The target is a DUF2383 domain-containing protein from Clostridia.

Target sequence: MEEKNLKILKEIHKGTVMGMNSISFVAEKLDDNELKDNLSFQYTQYGQVMDRVNKLYENYGEIPEEKNIMNKVMGWTGVQMNTINDKSPSKIAEIMIEGTTMGIIEGRKLINHEADQASKDVRDLLNNFVTFQENNVEQLKKFL

Starting minibinder: NEEEEEEEDLKELKRLYKAFKKAKKKVDELPEEIEKRGRSAKRQKIVLDYVESDIEEAFENMGKDKRALRFVKQLLKRARVLLILLGALQ

All structures and binding effects described here were computed, not measured.

## Variant 1: R78→I/I84→N

R78→I/I84→N was predicted to weaken binding relative to the starting design, the initial reference. On the binder's fourth helix, R78 had lain against the target's M20, Y43 and G47 and formed a salt bridge with D51, while I84 rested on target A27. The pair gave up a positive charge and a hydrophobic contact, and the variant could not be placed reliably. Either loss could have been responsible.

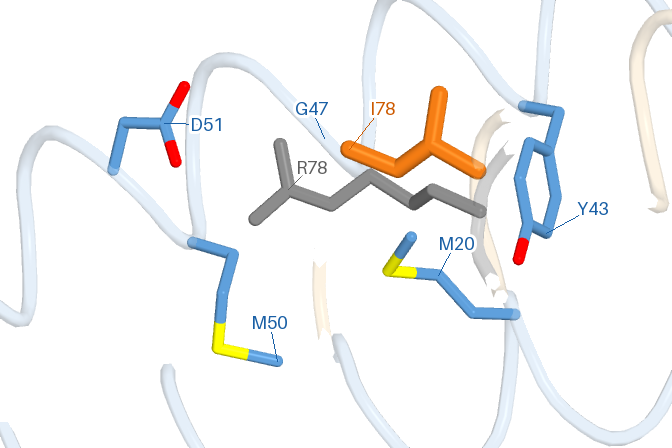
R78→I overlaid on the reference pose, with the old side chain gray, the new one orange, and target M20, Y43, G47 and D51 blue. Only one of the repeated predictions is pictured each time, with dashes for its possible hydrogen bonds; some don't hold up in repeat predictions, and the text doesn't count them.

## Variant 2: V27→F

Given V27→F, the model expected essentially unaltered binding. Neither residue at this first-helix position made steady contact with the target. Binder S40 lost its contact with target D37, and binder Q44 its hydrogen bond to target S40, at no evident cost.

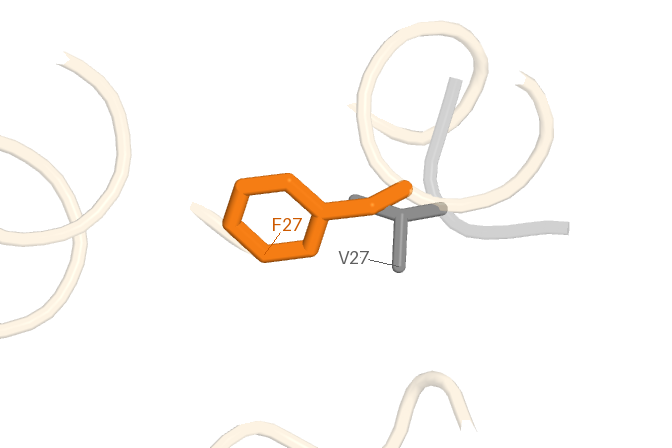
V27→F, with no target residue close enough to be drawn.

## Variant 3: Q44→A/R78→L

Q44→A/R78→L was computed to be unfavorable. Q44, on the binder's third helix, had hydrogen-bonded to target S40 and T44. Alanine cannot make those bonds, nor can leucine pair with target D51 as R78 had. No dependable pose emerged, plausibly because both binder helices lost polar anchors, though the edits could not be separated.

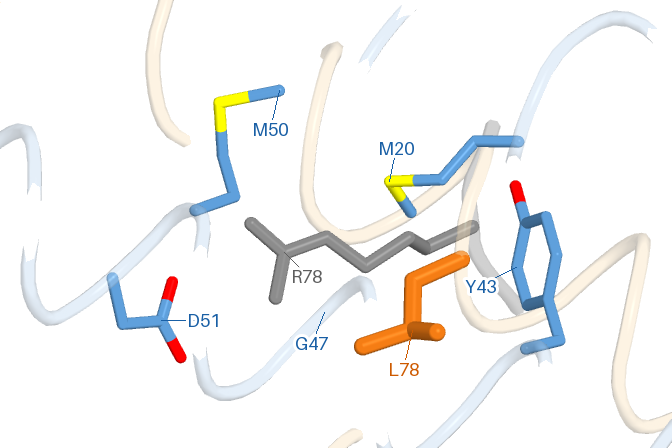
R78→L overlaid on the reference pose, near target M20, Y43, G47 and D51.

## Variant 4: R80→N

According to the structural model, R80→N decreased binding. The fourth-helix arginine had formed a salt bridge with target E28, and with the shorter, neutral asparagine the binder's placement became uncertain. Lost charge or reach may have mattered, but asparagine is also a poorer helix former, so the bridge itself need not have been the cause.

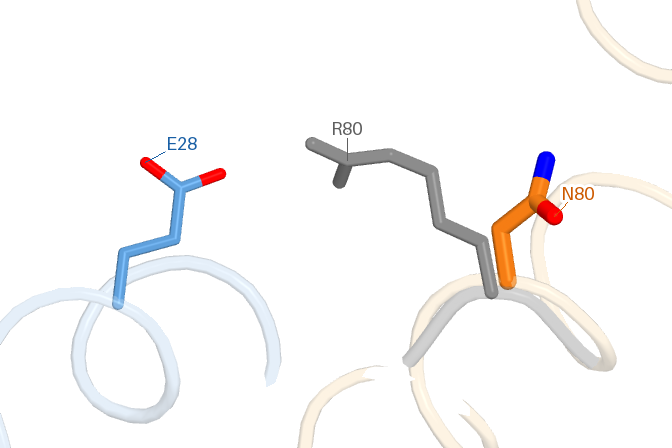
R80→N beside target E28.

## Variant 5: Q74→E

Introduced into the reference, Q74→E produced no real change in predicted binding. The fourth-helix glutamine had hydrogen-bonded to target E66, whereas glutamate, whose side chain cannot donate that bond, only grazed target M20. In this background the bond seemed dispensable.

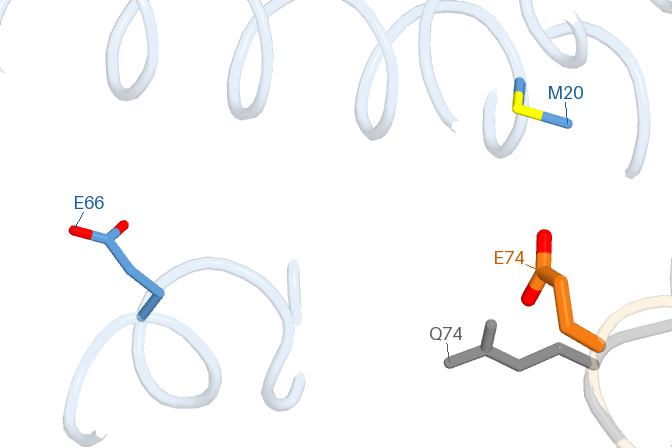
Q74→E with target M20 and E66.

## Variant 6: A58→G

A58→G strengthened predicted binding and became part of the reference. Neither residue at this third-helix position touched the target steadily, but binder Q74 gained a hydrogen bond to target N54. Removing the methyl group may have let the binder's helices settle differently, although the contacts did not establish that.

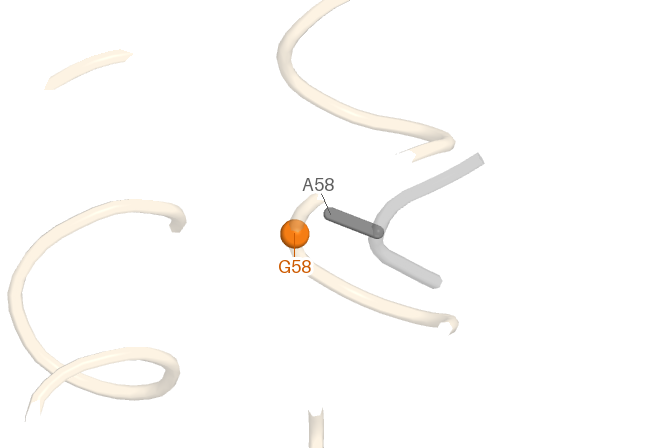
A58→G, with no target residue within drawing range.

## Variant 7: R37→H/R67→L/Q74→N/L85→A

Given R37→H/R67→L/Q74→N/L85→A, the model expected greatly diminished binding. R37, on the binder's second helix, had touched target N33 and paired with D37. Along the fourth helix, R67 had paired with target E58, Q74 had bonded to N54, and L85 had nestled among A27, K36, L39 and S40. With charges removed and side chains shortened across the interface, no convincing pose remained, and no single edit could be blamed.

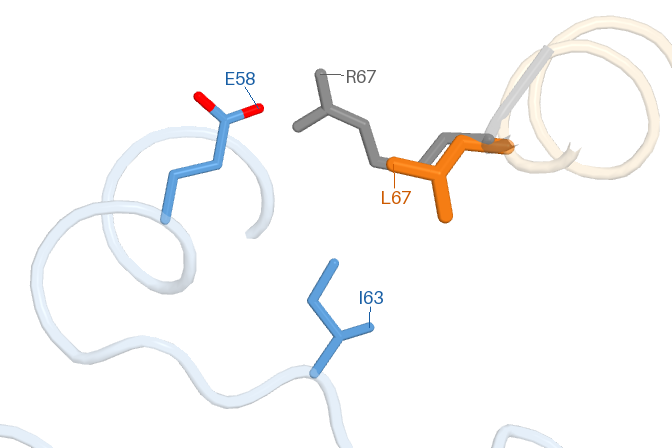
R67→L overlaid on the reference pose, near target E58 and I63.

## Variant 8: K77→E

K77→E was predicted to be favorable and was carried forward. The fourth-helix lysine had only brushed target Y43, while glutamate accepted a hydrogen bond from target S24. Binder R80 also bonded to S24, and binder F71 and Q74 came to rest against target N54 and E66, respectively. The gain may have come from this better seating of the helix more than from the negative charge itself.

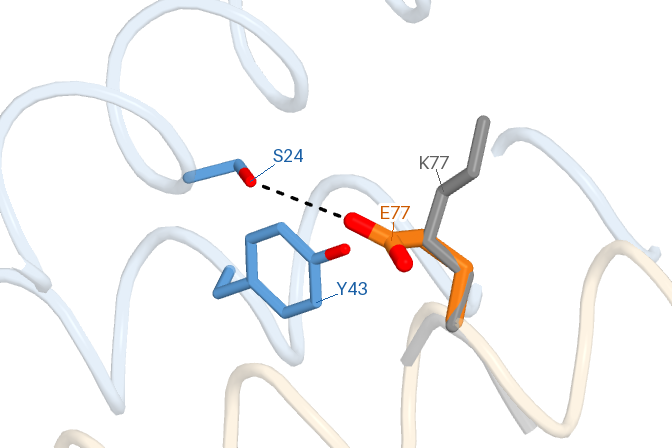
K77→E with target S24 and Y43.

## Variant 9: R39→E/S40→A/I46→E/F71→L

According to the structural model, R39→E/S40→A/I46→E/F71→L increased binding, and all four edits entered the reference. On the binder's third helix, positions 39 and 46 had no steady target contact before or after, and A40 sat against target D37 as serine had. On the fourth, L71 only skimmed target N54, where phenylalanine had packed.

Binder Q44 traded a hydrogen bond to target D37 for one to T44, binder R70 bonded to N54, and binder Q74 lost its packing against E66. These rearrangements did not reveal which edit helped.

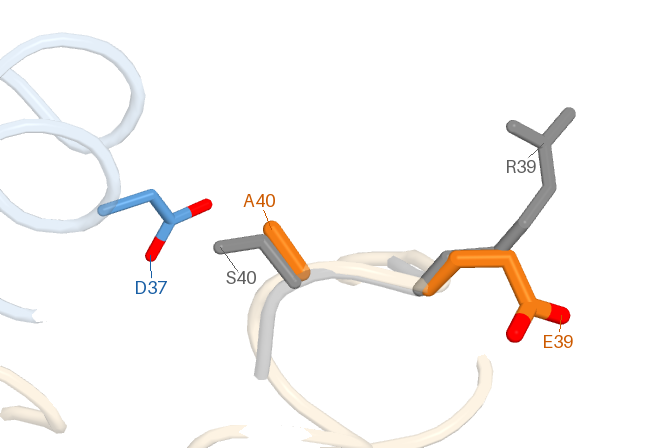
S40→A and R39→E in the binder, with target D37.

## Variant 10: I84→L

Introduced into the reference, I84→L produced no appreciable change in modelled binding. Isoleucine had touched target A27 and E28, and leucine kept only the A27 contact. Covering that alanine with a similar aliphatic side chain apparently sufficed.

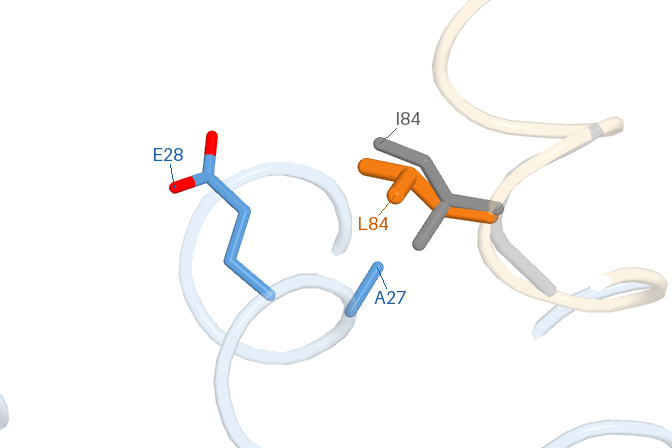
I84→L with target A27 and E28.

## Variant 11: R67→T/R70→W/R78→K/L85→T

R67→T/R70→W/R78→K/L85→T sharply weakened predicted binding. Binder R67 had paired with target E58 and leaned on I63, R70 had bonded to N54, and R78 had reached across Y43 and G47 to D51. Threonine at 85 also put a small polar group into leucine's niche by target A27 and L39. The model found no trustworthy pose, and any of these fourth-helix edits could have contributed.

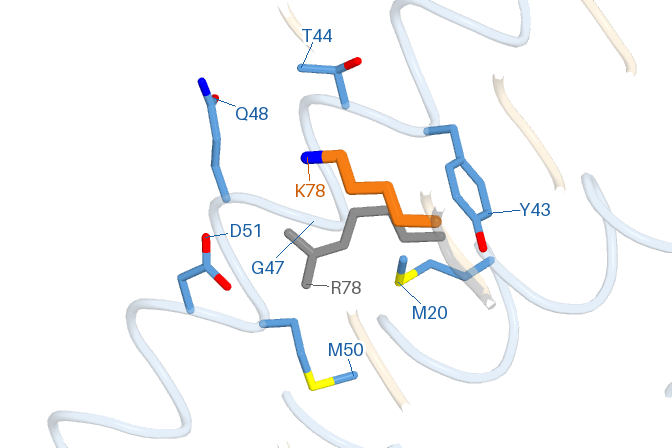
R78→K overlaid on the reference pose, with target residues including Y43, G47 and D51.

## Variant 12: R37→T/V47→N/V81→Y/L85→V

Given R37→T/V47→N/V81→Y/L85→V, the model expected much poorer binding. Binder R37 had supplied the salt bridge to target D37, third-helix V47 had rested on target T44, and fourth-helix V81 had fitted against target S24 and Y43. Tyrosine may have crowded that spot, while valine may have underfilled the L85 niche. With no reliable pose and several simultaneous edits, these remained conjectures.

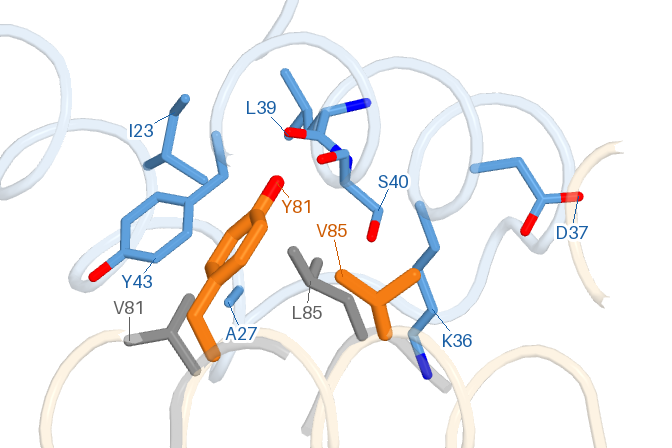
L85→V and V81→Y overlaid on the reference pose, among target residues including A27, L39, S40 and Y43.

## Variant 13: R78→K

R78→K alone was computed to be strongly unfavorable. Lysine still touched target Y43 but lost G47 and the salt bridge to D51, and binder R70 and Q74 both lost their hydrogen bonds to target N54. Positive charge was evidently not enough. Arginine's longer reach and broad guanidinium group probably held this stretch of helix in register, consistent with the poorer predictions for every variant that replaced it.

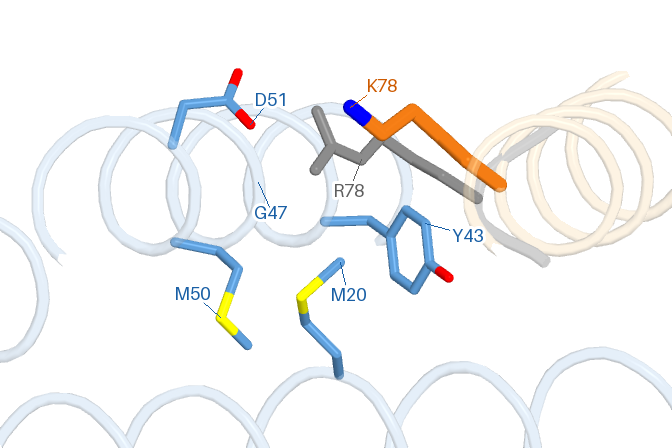
R78→K with target M20, Y43, G47 and D51.

## Variant 14: N1→S/E77→K

According to the structural model, N1→S/E77→K increased binding, and the pair joined the reference. The binder's N-terminal residue made no steady target contact in either form. The restored K77 hydrogen-bonded to target N21, replacing glutamate's bond to S24, and binder Q44 gained a bond to the backbone of target S40. Binder R80 lost its links to target S24 and E28, so that salt bridge was not essential here.

Lysine had lacked the N21 bond before variant 8, suggesting that the intervening edits changed what position 77 could reach. A contribution from N1→S could not be excluded.

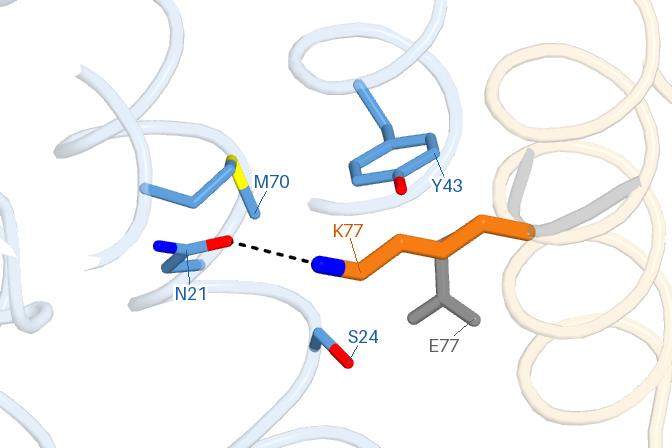
E77→K with target N21, S24, Y43 and M70.

## Variant 15: V81→T

Introduced into the reference, V81→T produced a loss in predicted binding. Threonine kept valine's contacts with target S24 and Y43 and added a hydrogen bond to S24. Binder R80 regained its bridge to target E28, while binder Q44 lost its bond to the target S40 backbone. Since the two side chains are nearly the same shape, the likely cost was burying a hydroxyl where a methyl fitted better.

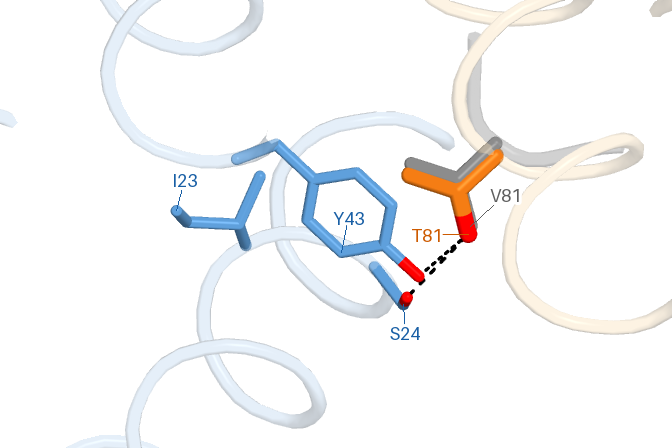
V81→T with target I23, S24 and Y43.

## Variant 16: D28→E/Q74→E

D28→E/Q74→E weakened predicted binding. Position 28, on the binder's first helix, made no steady target contact either way. Q74 had bonded to target N54 and E66; glutamate kept N54 and touched M50 but lost E66. Binder R70 also let go of target I63 and E66, although binder R80 paired with target E28 again.

Q74→E had been tolerated in variant 5, so charge repulsion may have mattered only once R70 and Q74 both engaged E66. D28→E was not tested separately.

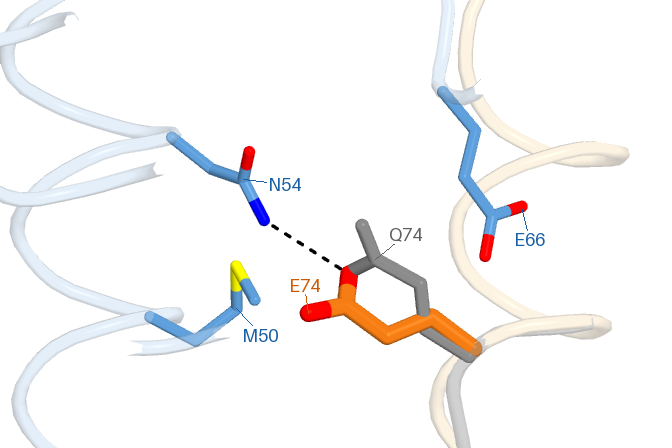
Q74→E with target M50, N54 and E66.

## Variant 17: A40→I/Q44→G

Given A40→I/Q44→G, the model expected markedly diminished binding. Isoleucine kept the contact with target D37 and reached F41, which binder R43 now touched too. Glycine, however, hardly met target S40 and lost glutamine's hydrogen bonds to S40 and T44. Binder R37 slipped from target N33, and binder R70 from I63 and E66. Lost bonds, a more flexible third helix or isoleucine's bulk could each have disturbed the fit.

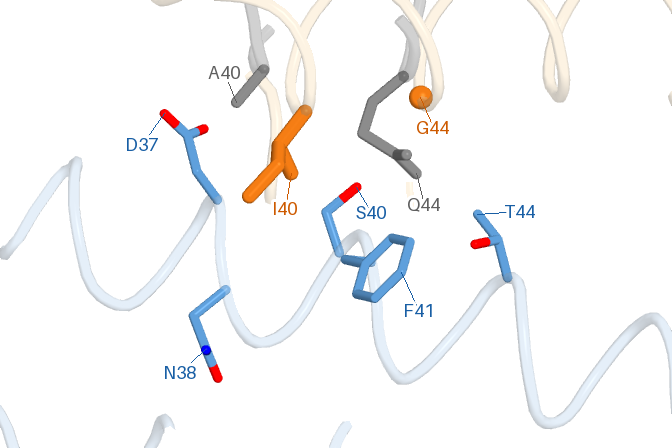
A40→I and Q44→G with target D37, S40, F41 and T44.

## What the target favors

The best design was variant 14, carrying N1→S/R39→E/S40→A/I46→E/A58→G/F71→L relative to the start. It had a confidently modelled interface and far better predicted binding.

Final sequence: SEEEEEEEDLKELKRLYKAFKKAKKKVDELPEEIEKRGEAAKRQKEVLDYVESDIEEGFENMGKDKRALRLVKQLLKRARVLLILLGALQ

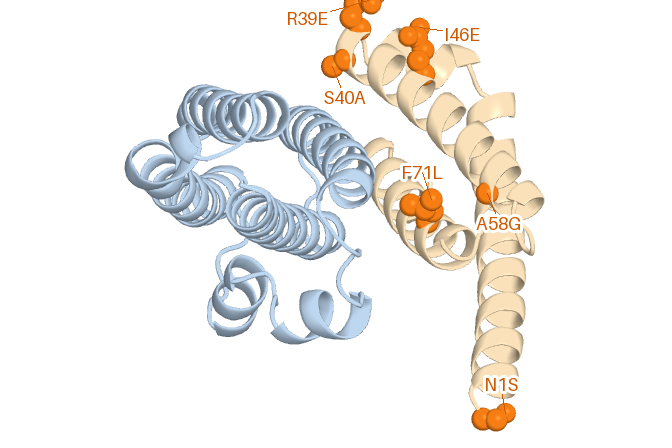
The final complex, with the target pale blue, the binder pale orange and side chains that differ from the start as orange spheres.

The predictions favored a fourth helix with arginine at 78, lying over target Y43 and reaching D51, and a small nonpolar residue at 81. These were the best-isolated preferences. Binder L82 against Y43, isoleucine or leucine at 84 against A27, and L85 beside A27 and L39 completed the hydrophobic patch.

Around it, the favored design used long hydrogen-bond donors: binder R67 for target E58, R70 and Q74 for N54 and E66, and K77 for N21. On the neighboring helices, binder R37 paired with target D37, Q44 bonded to S40 and T44, and A40 and V47 supplied compact packing. Support for most of these came from contacts and combined edits, while position 77 accepted either charge, depending on background.

The predictions argued against replacing R78, even with lysine, and against threonine at 81 or asparagine at 80. More tentatively, they disfavored shrinking Q44 or L85, or placing an acid at 74 once target E66 was engaged. Extra contacts alone did not guarantee better predicted binding, and the lasting edits lay mostly at or beyond the edge of the interface.